# Tuning a nanobody against a Bacteroidota thioredoxin

The target is a thioredoxin from Bacteroidota: MLKNLSKSDFESTLHENDVVLVDFYADWCGPCKALHPSLEKLATDFDGKAVISKVNVDHEPELSADYEIRSIPALLYFKNGKLAGKQVGLQSKAAIANSLDELISQN

The starting binder is a 115-residue nanobody: QVQLQESGGGLVQAGGSLRLSCAVSGISVSKLPMYWYRQAPGKQRELVAIIFGSFGPDYADSAKGRFTISRDNTKNTVYLQMDNLKPEDTAVYYCNAGYGRVDYWGQGTQVTVSS

Computed backbone of the complex, before any changes:
């Protein structure tokens, strides 16, 4: 369900989908690992309404620099290709769902 | 008719402050991501700040700790409080929102910071 994005498909993913959540993470990041099960459930729950993806910061240093990622996990929310919000650190499934619903509900 | 109109720009000495306003009509600032961008001479337009819903405000690194985005839902107005201004902040500042998959921009307000 969760697709790893690279610089080559990042922009197209953002522009082809109305609402995109991107999780910036690393394999060594404990809180990132704790977050992933929640993101997988949300990807299922929001299928057809939002795309939930991830970027490995060790594999994509240019993307991480472009978005000024300084701490992980970082959840970046995009609406129609534009950054709309950012959450840093571990977040509950409910908090993420509320944020996605807020973005989906705007036109 | 969605309209965004910036005001509050001007000439200020380094270390000074300005408060920019973006008066919005035709859409509600409370229901959309609202943005400030700026464009300095010879540079590409860059994001400065975002305010949206229950998210906390988000800032470009160049603005963190010095600029504050806020909104007044009763006046349907977005603000950018800019403190400790530097010559590098000299730019045209633009208010922006997307609605109905259309991107709306104000005309811009010039901020000039003298050394």
């Amino acid at each position: 369900m969760l697709k790893n994005l690279s610089k080559s498909d990042f922009e197209s993913t953002l522009h082809e989908n109305d609402v995109v959540l991107v999780d910036f993470y690393a394999d060594w990041c404990g809180p990132c690992k704790a977050l992933h099960p929640s993101l997988e459930k949300l990807a299922t729950d929001f299928d057809g309404k939002a795309v939930i993806s991830k970027v490995n910061v060790d594999h994509e240093p240019e993307l991480s620099a472009d978005y000024e990622i300084r701490s992980i996990p970082a959840l970046l929310y995009f609406k129609n290709g534009k950054l709309a919000g950012k959450q840093v650190g571990l977040q509950s499934k409910a908090a993420i769902a509320n944020s996605l619903d807020e973005l989906i509900s705007q036109n | 008719q969605v309209q965004l109109q910036e005001s509050g720009g001007g000439l200020v000495q380094a270390g000074g402050s300005l408060r920019l306003s973006c008066a919005v009509s035709g859409i509600s600032v409370s229901k959309l991501p609202m943005y400030w961008y700026r464009q300095a001479p010879g540079k590409q337009r860059e994001l400065v700040a975002i305010i949206f819903g229950s998210f906390g405000p988000d800032y470009a690194d160049s603005a963190k700790g010095r600029f504050t985005i806020s909104r007044d839902n009763t006046k349907n107005t977005v603000y950018l409080q800019m403190d400790n201004l530097k010559p590098e902040d000299t730019a045209v500042y633009y208010c922006n929102a997307g609605y109905g998959r259309v991107d709306y921009w104000g005309q811009g307000t010039q901020v000039t910071v003298s050394s």

Numbering runs sequentially along each chain, without an antibody scheme. All structures and effects described here are computed predictions and may differ from real binding.

The site combines target strand residues from Y77 to Q87, a helix bearing S99, E102 and L103, and the terminal Q106 and N107. The nanobody's CDR1 lies against target K82 to A84, its CDR2 spans strand and helix, and its CDR3 reaches target D18, N80, K82 and N107. Each variant is built on the working design, meaning the best one so far, and compared with it.

## P33H/G53F/R101L

With P33H/G53F/R101L, binding is expected to fall sharply. Originally, binder P33 rests against target A84 and Q106, G53 grazes target E102, and R101 forms a salt bridge with target D18 and a hydrogen bond with target N80. The variant cannot be placed reliably on the target. Added bulk may crowd the interface, but no single substitution can be blamed, and the starting design stays.

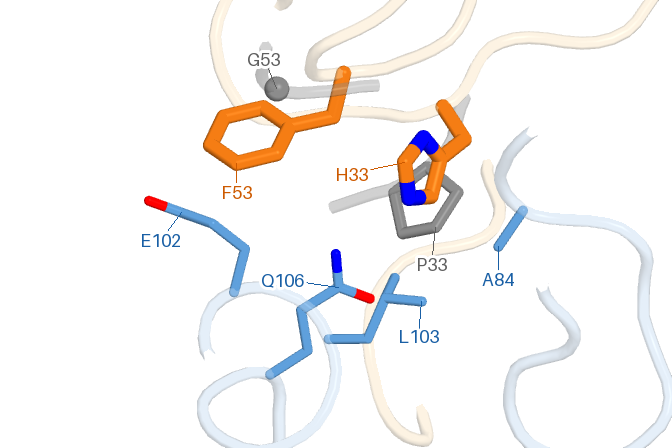
P33H and G53F near target A84, E102, L103 and Q106, with old side chains gray, new ones orange and target residues blue. Only one of the repeated predictions is pictured each time, with dashes for its possible hydrogen bonds; only those that persist from model to model count as bonds in the text.

## F52S

If F52S is engineered into CDR2, the target is predicted to find the binder a looser partner. Serine trades phenylalanine's packing against target E102 and L103 for a hydrogen bond to the backbone of target A84. A small polar group probably cannot replace the ring's coverage of the helix, so F52 stays.

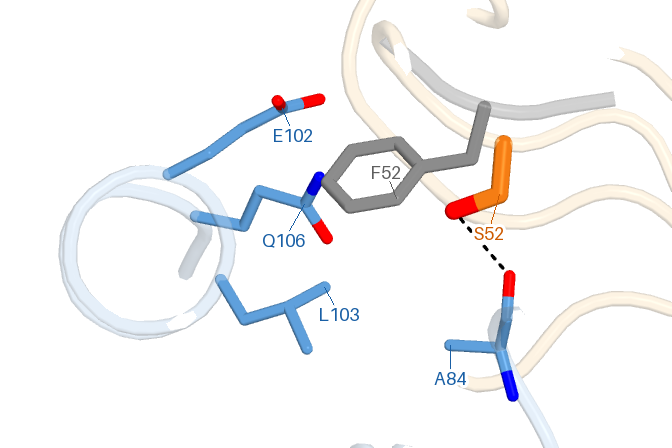
F52S beside target A84, E102, L103 and Q106.

## G100E

When G100E is applied, the hold on the target should weaken. This CDR3 glycine makes a backbone-to-backbone hydrogen bond with target N107, which glutamate only brushes. Glycine may permit a loop shape that glutamate adopts less easily, and it is retained.

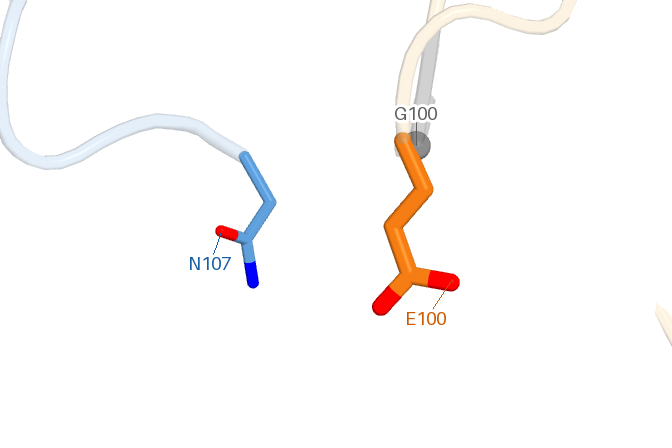
G100E beside target N107.

## G56P

In predicted binding, G56P makes the binder superior to the working design. The CDR2 glycine has no lasting target contact, and proline only skims target K86, so contacts do not explain the gain. Proline restricts the backbone and may steady the loop in its bound shape. G56P is carried forward.

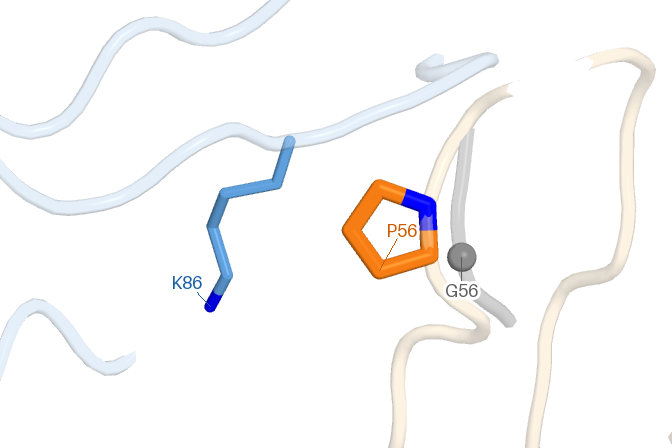
G56P beside target K86.

## G98A/Y99S/D103F

The computed call on G98A/Y99S/D103F is neutral. In CDR3, alanine grazes target K82 as glycine does, while serine gives up tyrosine's contacts with target K79 and N107. Phenylalanine replaces a salt bridge to target K82 with packing, and binder Y37 gains a hydrogen bond to that lysine. Gains and losses may cancel, and the set is not adopted.

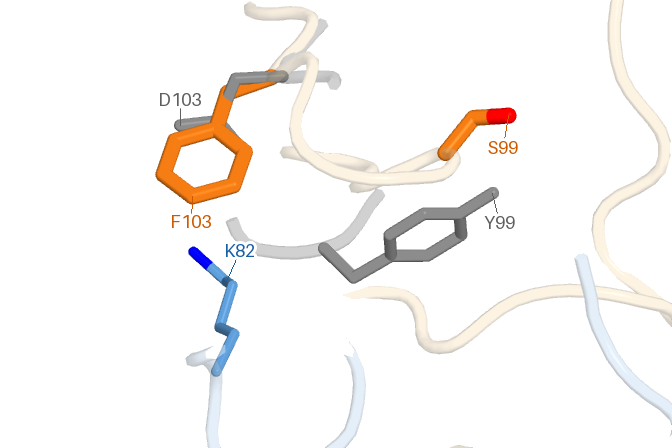
Y99S and D103F with target K82, the old binder overlaid on the new pose.

## S54A

With S54A, binding is expected to decrease. Binder S54 in CDR2 hydrogen-bonds to target E102 through both backbone and side chain. Alanine keeps only the backbone bond, which suggests that the hydroxyl earns its place beside the carboxylate. S54 stays.

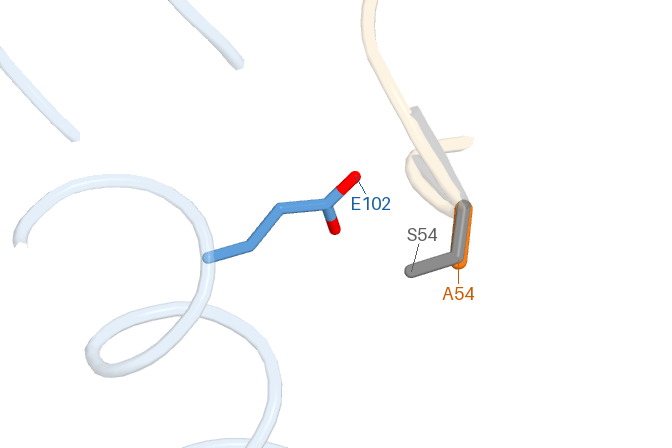
S54A beside target E102.

## P33T/D58S/G98K

Given P33T/D58S/G98K, the target is predicted to find the binder a similar partner. Threonine sits against target A84 as proline does. Serine loses the CDR2 aspartate's salt bridge to target K86, while the new lysine lies against target N80 and K82, perhaps compensating. None is carried forward.

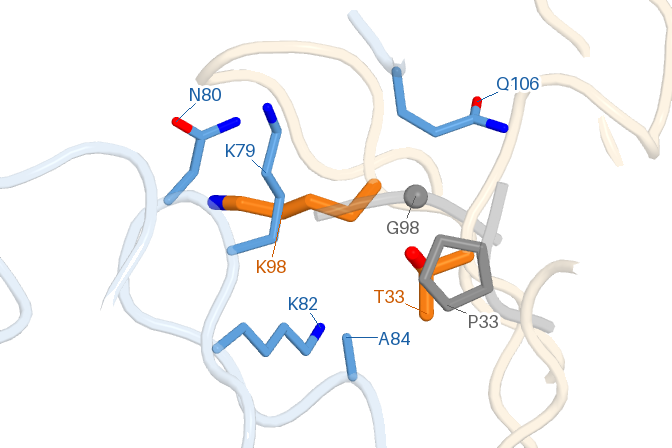
G98K and P33T among target K79, N80, K82, A84 and Q106.

## R101K

When R101K is applied, modelled binding should remain about the same. Lysine rests against target N80, giving up arginine's hydrogen bond to it and the salt bridge to target D18. Those polar links therefore seem dispensable here, though R101 stays in the working design.

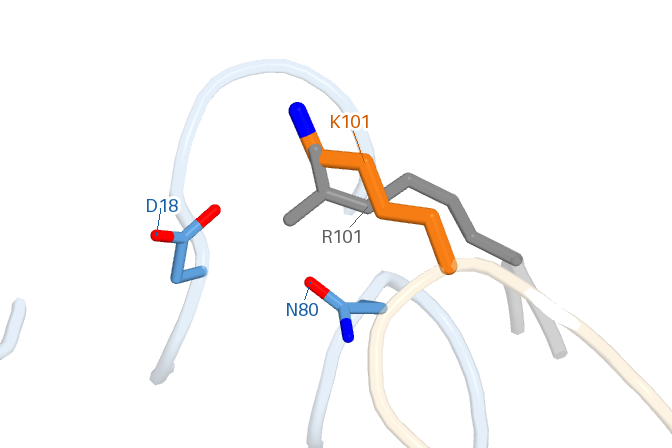
R101K with target D18 and N80.

## Y35A

Y35A is predicted to make the binder far inferior to the working design. The CDR1 tyrosine lies against target K82 and hydrogen-bonds to the backbone of target L83. Alanine's methyl group can replace neither ring nor hydroxyl, and no dependable binding arrangement emerges. Y35 appears to be an anchor and is kept.

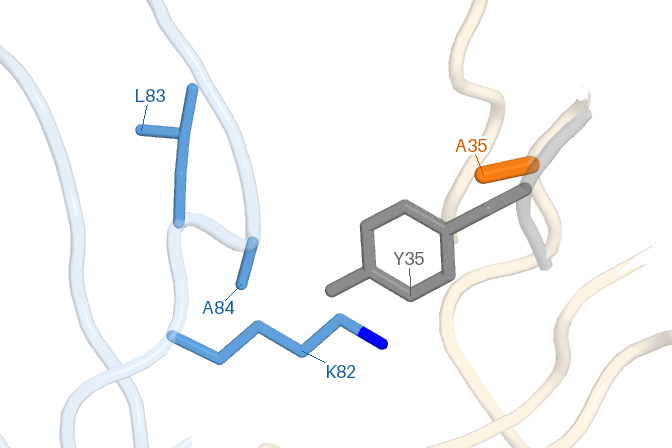
Y35A beside target K82, L83 and A84.

## P33I

The computed call on P33I is favorable. In the working design, proline contacts target A84, whereas isoleucine also reaches target K79 and Q106. The backbones of binder G98 and G100 gain hydrogen bonds to target Q106 and N80, respectively. The branched hydrocarbon plausibly fills the space between strand and tail better. P33I joins G56P.

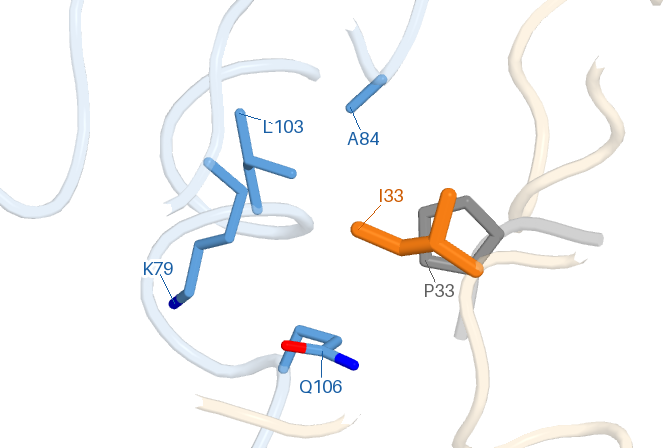
P33I among target K79, A84, L103 and Q106.

## D58E/Y99T/R101H

With D58E/Y99T/R101H, binding is expected to drop. Glutamate preserves the packing and salt bridge with target K86. However, threonine loses tyrosine's contact with target N107, and histidine loses arginine's link to target D18. These CDR3 losses are the likelier cause, although neither is isolated. The set is dropped.

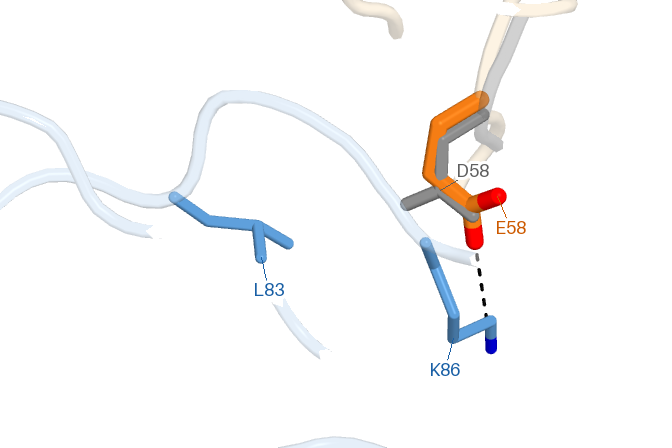
D58E beside target L83 and K86.

## D58I

If D58I is introduced, the target is predicted to find the binder an equivalent partner. Isoleucine forfeits the salt bridge to target K86 but lies along target L83, G85 and K86. Wider packing, with rearranged CDR3 hydrogen bonds, may offset the lost charge pair. D58 stays.

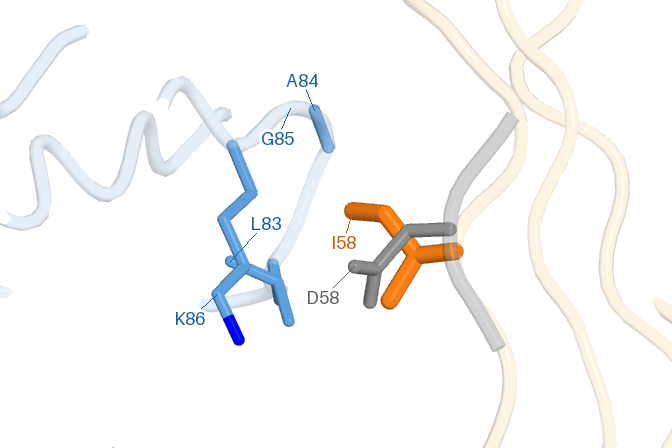
D58I along target L83, A84, G85 and K86.

## G53T

When G53T is applied, the modelled interaction weakens. Glycine only brushes target E102, while threonine hydrogen-bonds to target Q106. Yet binder K31 loses its backbone bond to target Q106, and binder I33 parts from target K79 and Q106. The disturbance to CDR1 probably outweighs the new bond and the added contacts of binder Y37 and F52. G53 is kept.

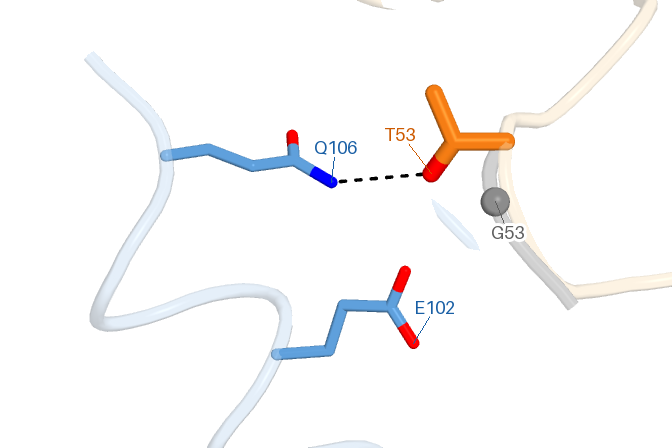
G53T beside target E102 and Q106.

## Y35D

In predicted binding, Y35D leaves the binder inferior to the working design. Aspartate forms a salt bridge with target K82 but loses tyrosine's packing there and its bond to the backbone of target L83. Complementary charge seems an incomplete substitute for the ring's shape and reach, so Y35 remains.

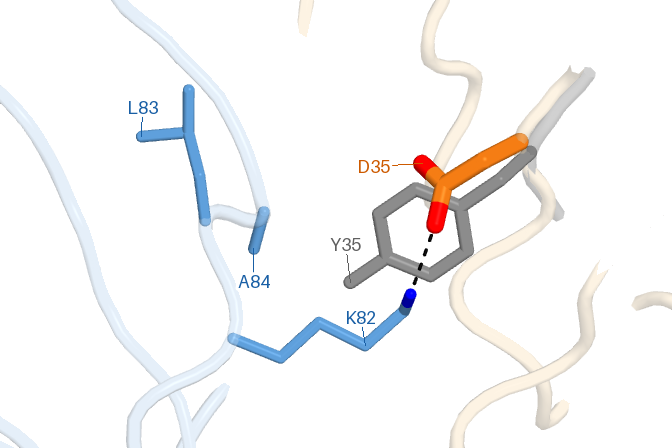
Y35D beside target K82, L83 and A84.

## G98T/Y99L/R101K

The computed call on G98T/Y99L/R101K is favorable. Threonine keeps the backbone bond to target Q106 and adds packing against target K82. Leucine maintains tyrosine's contact with target N107, and lysine exchanges the salt bridge to target D18 for contact with target N80. Binder F55 also reaches target L103.

Because R101K alone is neutral in an earlier background, the gain may come from the other substitutions or from the combination. All three enter the working design.

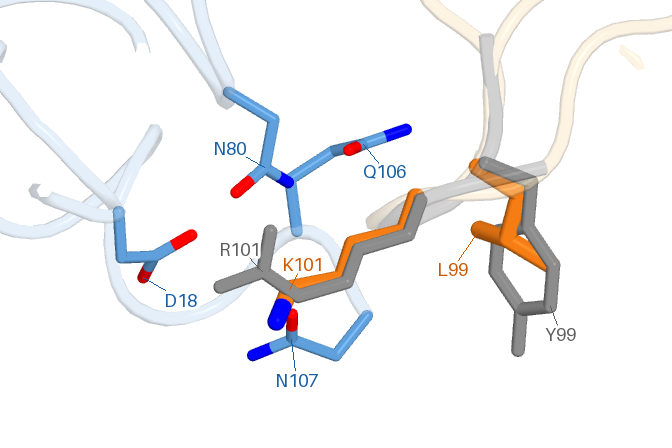
R101K and Y99L with target D18, N80, Q106 and N107.

## F52K

With F52K, binding is expected to decrease greatly. Lysine still touches target E102 and L103 and adds a salt bridge to the former, but it loses the ring's contact with target Q106. Binder T98 and G100 also lose their backbone bonds to that glutamine. As with F52S, a polar interaction seems a poor exchange for aromatic packing, and F52 stays.

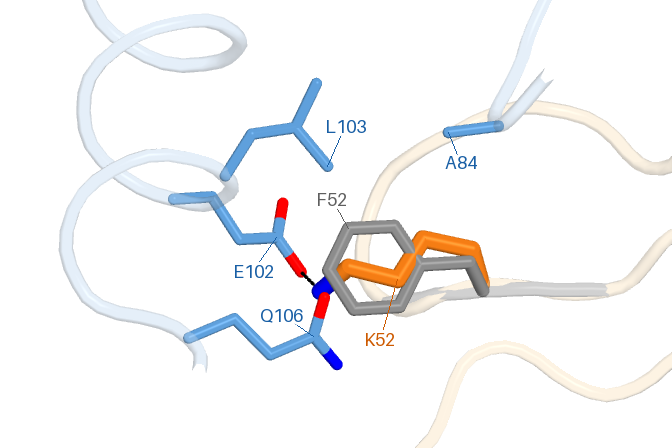
F52K beside target A84, E102, L103 and Q106.

## The final design: P33I/G56P/G98T/Y99L/R101K

The best design overall has a confidently modelled interface and is predicted to bind far better than the start: QVQLQESGGGLVQAGGSLRLSCAVSGISVSKLIMYWYRQAPGKQRELVAIIFGSFPPDYADSAKGRFTISRDNTKNTVYLQMDNLKPEDTAVYYCNATLGKVDYWGQGTQVTVSS

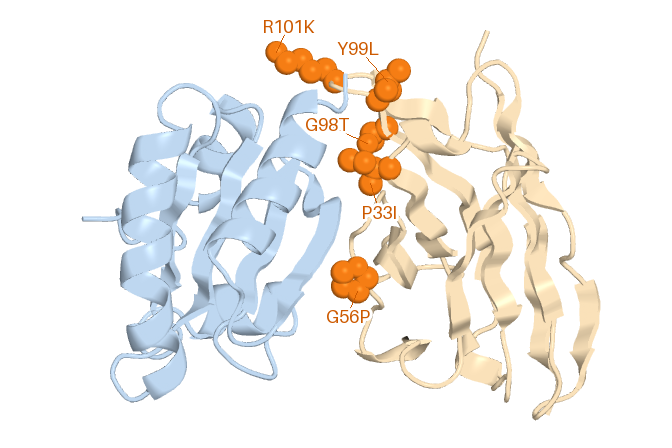
The final complex, with the target pale blue, the binder pale orange and side chains that differ from the start as orange spheres.

## What this target wants

The predictions favor aromatic anchors on the binder: Y35 against target K82 and L83, and F52 against target E102, L103 and Q106. Around them, they favor isoleucine at binder position 33, a serine hydroxyl at 54 facing target E102, and proline at 56. In CDR3, they favor T98, L99 and K101 as a set, with G100 offering its backbone to target N80 and Q106.

They disfavor shrinking or charging the anchors, removing the hydroxyl at binder position 54, and the larger residues tried at 53 and 100. The salt bridges from binder positions 58 and 101 appear replaceable. Overall, the modelled site prefers close packing and preserved hydrogen bonds to new charge pairs gained at their expense.